# A nanobody against a Bacteroidota P-II family nitrogen regulatory protein

Target sequence: MQMIYCTCNVSVLESLLKIIEENKIRAYQVIDQVTAKNKLGAPRFNDPVWPGYNSAVLLQVKDAEKVDRLAKEIKAFNQNAFNESELVTFCSWNLNHYFFD

Starting nanobody, numbered sequentially along the chain: QVQLQESGGGVVGPGGSLRLACAFSGRDFSEYVVAWFRQTPGEERDFVAAIYVSGGDTSYGDFVEGRFTITRDNAKNTVNLQMNFLKPEDTADYYCAAKHSYYTEGGKRYWGQGTQVTVSS

Predicted complex (target, then binder):
């Protein structure tokens, strides 16, 4: 069982959710507005200097093969970006405890 | 096949305005991200603006500085770039590009033929 944490600019959230659904991952939570700073691209602090937000998505996935496939597809999505604001951050870690909803 | 056709290029004086259009055909337009790029001879293409599929979200290159506005019309399958306060450094070939909103086979990008914008005194 792994937790996956993705962040992206709000403009690509729908695309990220489509990738998740196409991989048959049915359990996830969306945080609509997250202030963020990444190594690449402009910060999103929702202020006059750095306007806007990112979003975050948390996924709980049992199947390690689905996690690997999702990671591969998100890498490919990033390689096809028109600009740095389209880049998705992806990380994952093991869960010691998880209860089904 | 996705096909893109640009129009609206021309010659304008500094501080002038132009409206570029990109006609999209061949696939379901509502599933595609559309962008404008520009290129001067001997340079790589520079990102100008993008419009995303949901909510009308947009992104702009830093050099735009609030002067350009990208819009999409899903009923007409068109994307427009309204360019205001044009400067000589905006002189370039402007290209429309499209890609599917999420990764599909090959991540194929589609390009139009380009339309020339010339800003001259």
């Amino acid at each position: 069982m792994q937790m996956i944490y993705c962040t992206c600019n709000v403009s690509v959230l729908e695309s990220l959710l489509k990738i998740i659904e196409e991989n048959k991952i049915r359990a996830y939570q969306v945080i609509d507005q997250v202030t963020a700073k990444n190594k690449l691209g402009a910060p999103r602090f929702n202020d006059p200097v750095w306007p806007g937000y990112n979003s975050a998505v948390l996924l709980q996935v049992k199947d390690a093969e689905k996690v690997d496939r999702l990671a591969k597809e998100i890498k490919a999505f990033n390689q096809n970006a028109f600009n740095e604001s389209e880049l998705v951050t992806f990380c994952s870690w093991n869960l010691n405890h998880y209860f089904f909803d | 096949q996705v096909q893109l056709q640009e129009s609206g290029g021309g010659v304008v004086g500094p501080g002038g305005s132009l409206r570029l259009a990109c006609a999209f055909s061949g696939r379901d337009f509502s599933e595609y991200v559309v962008a404008w790029f520009r290129q001067t001879p001997g340079e790589e293409r520079d990102f100008v603006a993008a419009i995303y599929v949901s909510g009308g979200d947009t992104s702009y290159g830093d050099f735009v500085e609030g002067r350009f506005t990208i819009t999409r019309d899903n009923a007409k399958n068109t994307v427009n770039l309204q360019m205001n306060f044009l400067k000589p450094e905006d002189t370039a070939d402007y290209y429309c590009a499209a890609k599917h909103s999420y990764y599909t086979e090959g991540g194929k990008r589609y390009w139009g033929q380009g339309t020339q914008v010339t800003v001259s005194s």

All structures were computed, as was every verdict on whether a swap helped binding, hurt it or left it alone; nothing was measured.

## The target's Phe82 loop and its surroundings

The first round put glutamate in place of the binder's Ser59 and lysine in place of Arg109. The modelled interaction got stronger, and this became the parent sequence. In CDR2, Glu59 traded a hydrogen bond to the target's Ser85 for packing there and a salt bridge with target Arg44. In CDR3, Lys109 lay against target Asn80 and Phe82 without arginine's hydrogen bonds. The new charge pair may have helped, but neither swap was tried alone.

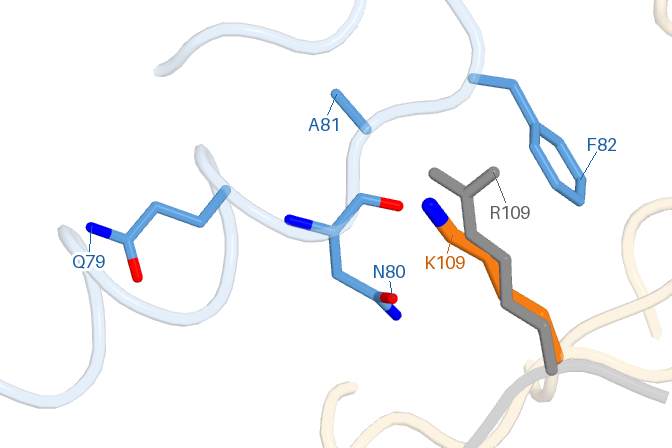
Lysine in place of Arg109 near target Asn80 and Phe82, with the old side chain gray, the new one orange and target residues blue. Dashes in these pictures mark polar contacts in a single prediction; the discussion ignores those that don't recur across predictions.

Next came asparagine in place of Tyr52, lysine in place of Tyr102 and arginine in place of Tyr103. The modelled interaction got much weaker, with no reliable placement of the binder. Tyr52 had packed against the target's Ser11 and Glu86 and hydrogen-bonded to its Asn83 and Glu86, while the CDR3 tyrosines had covered target helices. Losing all these rings at once obscured which mattered.

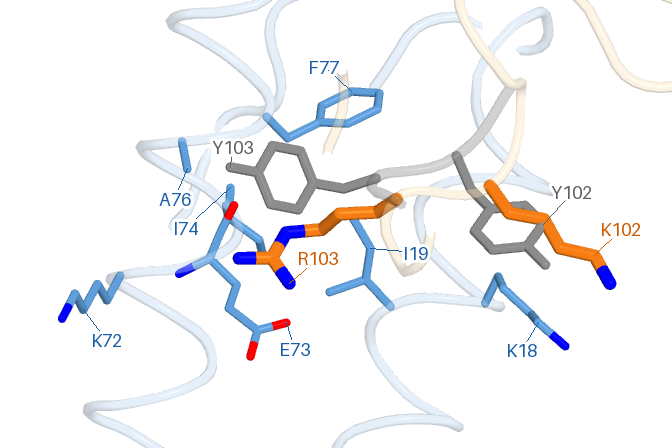
Lysine in place of Tyr102 and arginine in place of Tyr103, overlaid on the parent's pose near target Lys18, Ile19, Ala76 and Phe77.

Arginine in place of Lys99, on its own, weakened the modelled interaction. It kept the packing on target Phe82 and the salt bridge with target Glu86, but lost lysine's hydrogen bond to the target backbone at Asn80. Lysine's compact tip apparently suited this spot better than a broad guanidinium group.

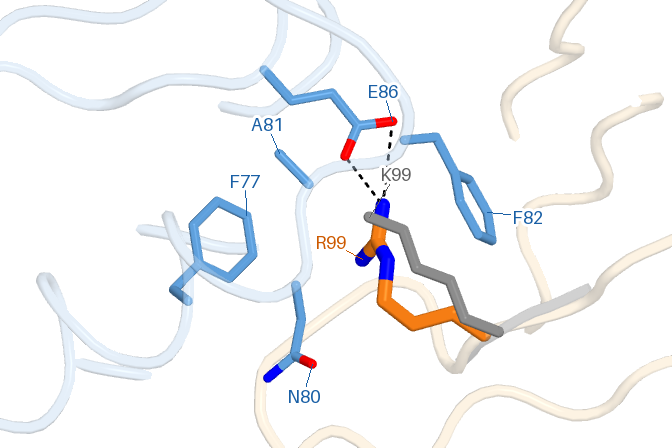
Arginine in place of Lys99, beside target Asn80, Phe82 and Glu86.

## The target's helices and the Ser11 edge

With arginine in place of Tyr52 and threonine in place of Tyr102, the modelled interaction fell off sharply. No dependable pose emerged. Tyr52 had linked the target's Ser11 and Glu86 regions, and Tyr102 had rested on its Ser15, Lys18 and Glu22; either loss could have been responsible.

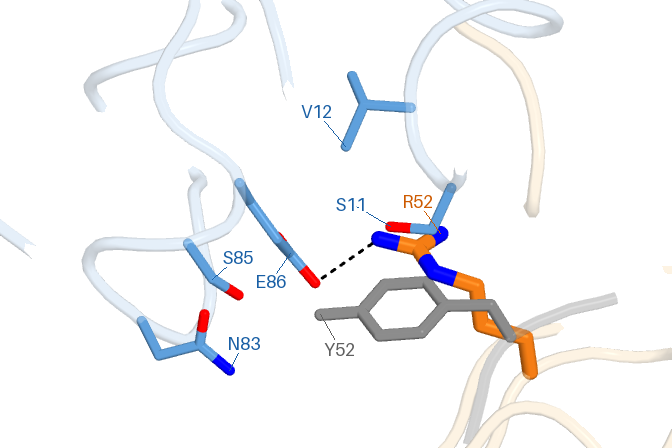
Arginine in place of Tyr52, near target Ser11, Asn83 and Glu86.

Arginine in place of Tyr102, with serine in place of Tyr103, left the modelled interaction about the same, and the parent sequence stayed. Arg102 formed a salt bridge with target Glu22 but sat near the like charge of target Lys18. Ser103 exchanged packing on target Ala76 and Phe77 for a hydrogen bond to target Asn80. Gains and losses may have cancelled.

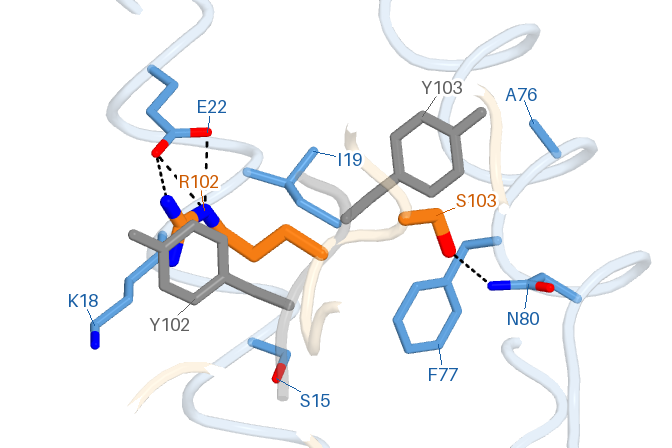
Arginine in place of Tyr102 and serine in place of Tyr103, near target Lys18, Glu22, Phe77 and Asn80.

Leucine in place of Ala35 and isoleucine in place of Asp57 made the modelled interaction far weaker and left the pose uncertain. Ala35, in CDR1, had touched target Phe82, and Asp57 had touched target Ser11. Leucine could have crowded the phenylalanine, although isoleucine could not be cleared.

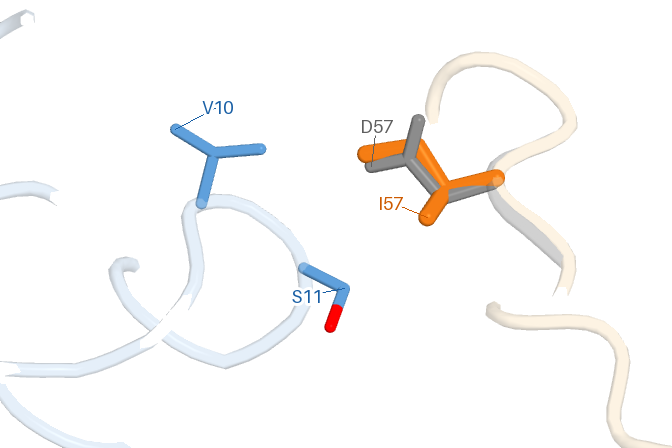
Isoleucine in place of Asp57, overlaid on the parent's pose near target Val10 and Ser11.

The following round combined tyrosine in place of Val33, serine in place of Asp57 and glutamine in place of Ser101. The modelled interaction held steady, so none was kept. Tyr33 gave up valine's contact with target Phe82 and hydrogen-bonded to the target's Ser15 and Ser11 backbone. Ser57 also bonded to target Ser11. Gln101 retained the hydrogen bond to target Ser15, which used the binder's backbone and needed no particular side chain.

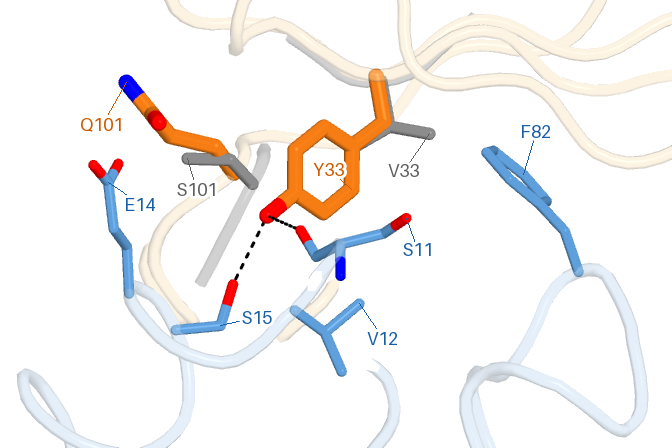
Tyrosine in place of Val33 and glutamine in place of Ser101, near target Ser11, Ser15 and Phe82.

Histidine in place of Tyr52 was enough to make the modelled interaction much weaker, and the complex could not be placed with confidence. Histidine is aromatic and can hydrogen-bond, but it is shorter. It probably could not both cover target Ser11 and reach target Asn83 and Glu86 as tyrosine had.

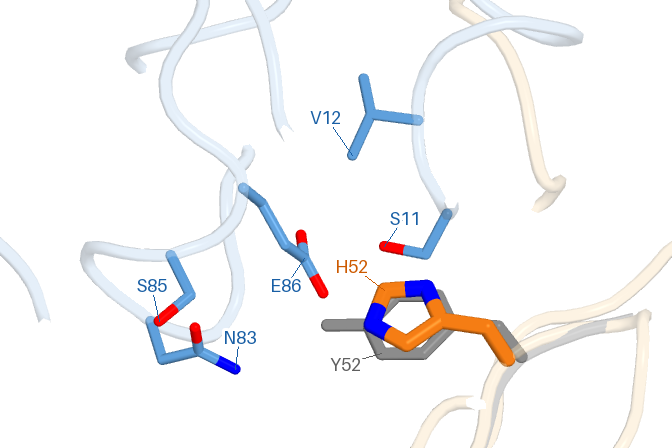
Histidine in place of Tyr52, near target Ser11, Asn83 and Glu86.

## The Phe82 pocket and the Ser15 helix

A round with phenylalanine in place of Ala97 and glycine in place of Lys109 greatly weakened the modelled interaction. Again there was no trustworthy pose. Both original CDR3 residues had flanked the target's Phe82, so the new ring may have taken its space, or glycine may have removed a supporting wall.

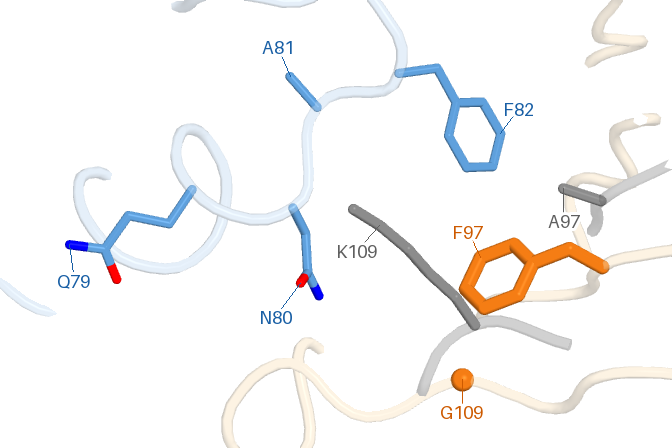
Phenylalanine in place of Ala97 and glycine in place of Lys109, around target Asn80 and Phe82.

Alanine in place of Ser54, lysine in place of Ser101 and isoleucine in place of Tyr102 left the modelled interaction essentially unchanged, and were set aside. Ala54 lost the hydrogen bond to target Glu14, and Lys101 only grazed target Ser15. Ile102 packed against target Glu14 instead, while the backbone of binder Tyr103 took over bonding to target Ser15. This edge seemed able to rearrange.

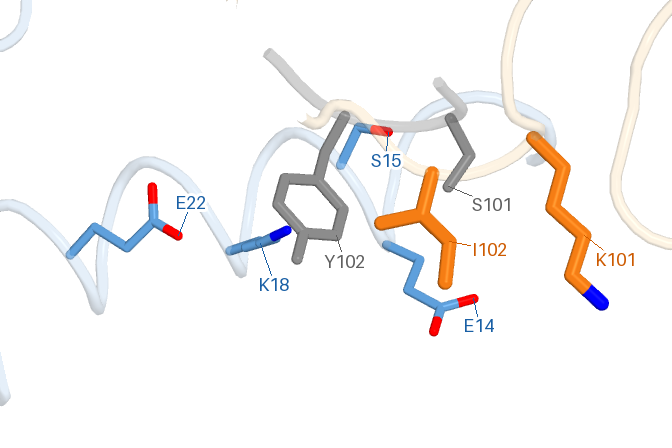
Lysine in place of Ser101 and isoleucine in place of Tyr102, near target Glu14, Ser15, Lys18 and Glu22.

## CDR2 between the target's Val10 and Glu86

With tyrosine in place of Asp57 as the only swap, the modelled interaction got much stronger, giving a new parent sequence. Aspartate had touched only the target's Ser11, whereas the ring also covered its Val10. Burying that hydrophobic side chain plausibly explained the gain, which came even though binder Tyr103 slipped off target Ala76 and Phe77.

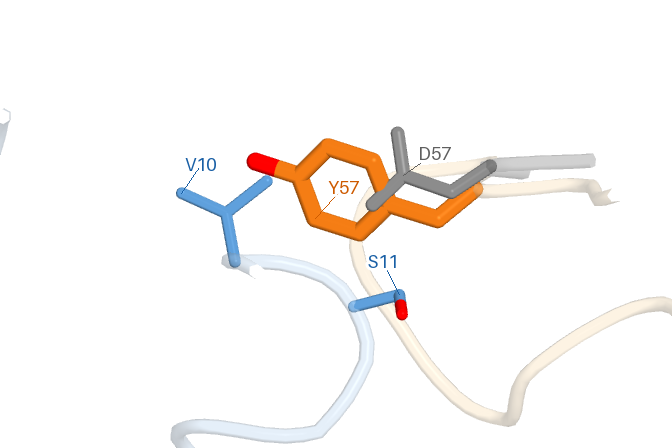
Tyrosine in place of Asp57, beside target Val10 and Ser11.

Threonine in place of Val53, serine in place of Glu59 and arginine in place of Lys108 strengthened the modelled interaction further, and all were carried forward. Ser59 recovered its hydrogen bond to target Ser85, giving up the salt bridge with target Arg44, which was evidently dispensable. Thr53 only brushed target Glu14, as valine had. Arg108 came into faint contact with target Asn80, to which binder Lys109 now hydrogen-bonded. These small shifts did not single out a cause.

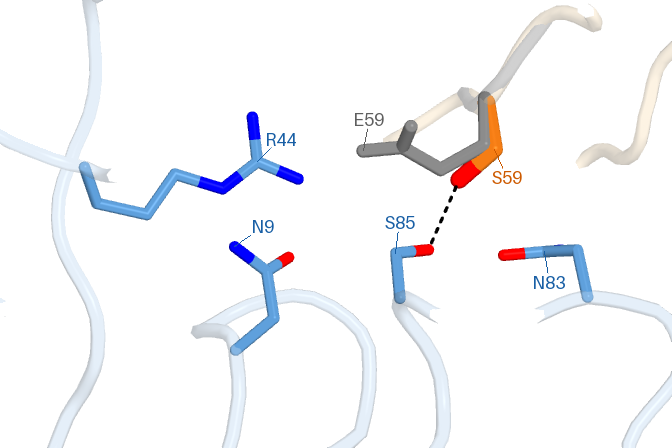
Serine in place of Glu59, near target Arg44 and Ser85.

Arginine in place of Tyr52, now with tryptophan in place of Tyr57, left the modelled interaction far weaker. Trp57 still covered target Val10 and Ser11. Arg52 made a salt bridge with target Glu86 and hydrogen bonds to the target's Ser15 and Ser11 backbone, but none to its Asn83, and binder Ser59 let go of target Ser85. Given the earlier rounds, losing Tyr52 was the likelier cause.

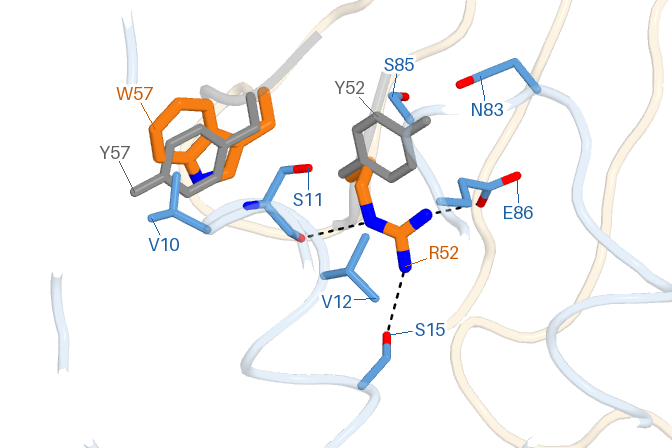
Arginine in place of Tyr52 and tryptophan in place of Tyr57, near target Val10, Ser11, Asn83 and Glu86.

The modelled interaction also got much weaker with asparagine in place of Tyr52 and leucine in place of Tyr103. Asn52, presumably too short, made no lasting contact, and the binder's nearby Ser54 and Ser59 lost their hydrogen bonds. Leu103 packed against target Glu73, whereas the tyrosine had only skimmed target Glu22.

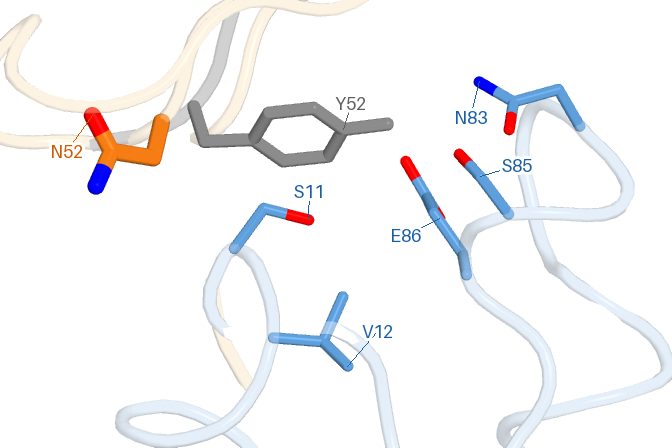
Asparagine in place of Tyr52, near target Ser11, Asn83 and Glu86.

## The helix from Glu14 to Glu22

Aspartate in place of Thr53, glutamine in place of Ala98 and arginine in place of Tyr102 together made the modelled interaction much weaker. Asp53 brought a negative charge close to target Glu14, while Gln98, like alanine, hardly met target Phe82. Arg102 paired with target Glu22 but lost tyrosine's packing on target Ser15 and Ile19. Arginine had been tolerated here before, so repulsion at Asp53 was a reasonable suspect, though unproven.

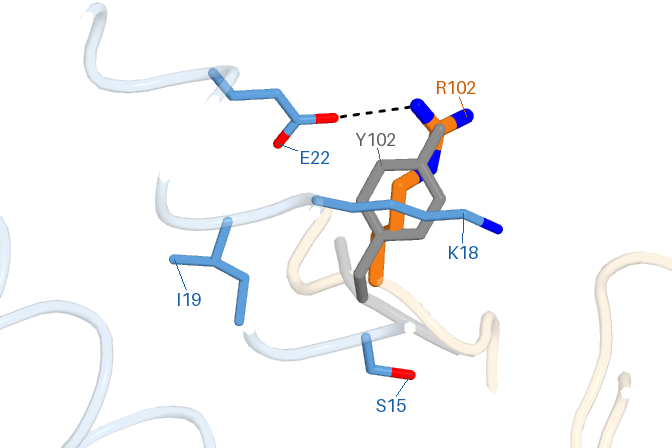
Arginine in place of Tyr102, near target Ser15, Lys18, Ile19 and Glu22.

Isoleucine in place of Val33 and serine in place of Tyr102 weakened the modelled interaction greatly. Ile33 still touched target Phe82, but Ser102 reached only target Lys18, where tyrosine had spanned the helix from Ser15 to Glu22. The binder's Thr104 also left target Ala76 and Phe77. Reduced helix coverage may have been the cost, or extra bulk beside Phe82.

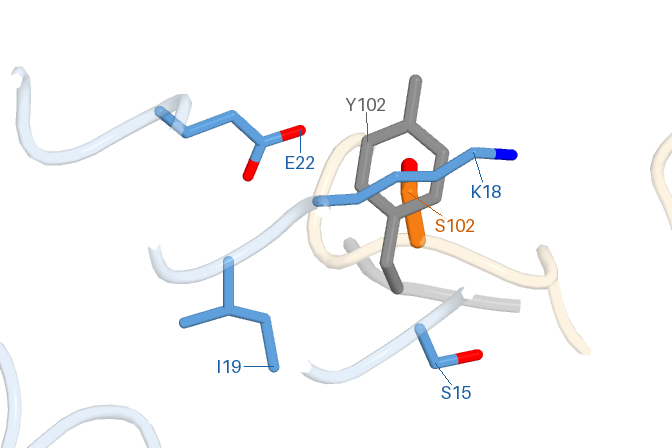
Serine in place of Tyr102, near target Ser15, Lys18, Ile19 and Glu22.

## The interface as a whole

The best design came from round twelve: QVQLQESGGGVVGPGGSLRLACAFSGRDFSEYVVAWFRQTPGEERDFVAAIYTSGGYTSYGDFVEGRFTITRDNAKNTVNLQMNFLKPEDTADYYCAAKHSYYTEGGRKYWGQGTQVTVSS

It differed from the start by Thr53, Tyr57, Arg108 and Lys109. Its modelled interaction was much stronger, and its interface was predicted with confidence.

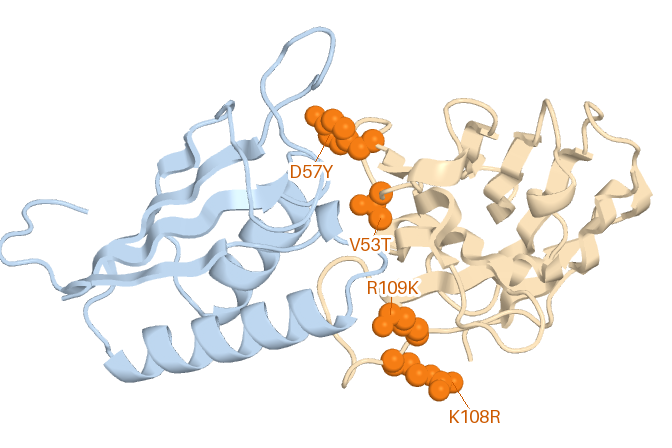
The final complex, with the target pale blue, the binder pale orange and side chains that differ from the start as orange spheres.

The predictions favor enclosing the target's Phe82 with the binder's Val33, Ala35, Phe37, Phe47, Ala97, Lys99 and Lys109. Lysine was preferred to arginine at 99, where it also engaged target Glu86 and the Asn80 backbone. In CDR2 they favor tyrosine at 52, bridging target Ser11, Asn83 and Glu86, and tyrosine at 57, covering target Val10. A sizeable side chain at binder position 102 appeared useful against the target helix, while 101 and 103 seemed more permissive.

Above all, the predictions argue against replacing the binder's Tyr52. More tentatively, since these swaps came with others, they discourage bulk at binder positions 35 and 97, glycine at 109, a small residue at 102, and an acid at 53 beside the target's Glu14.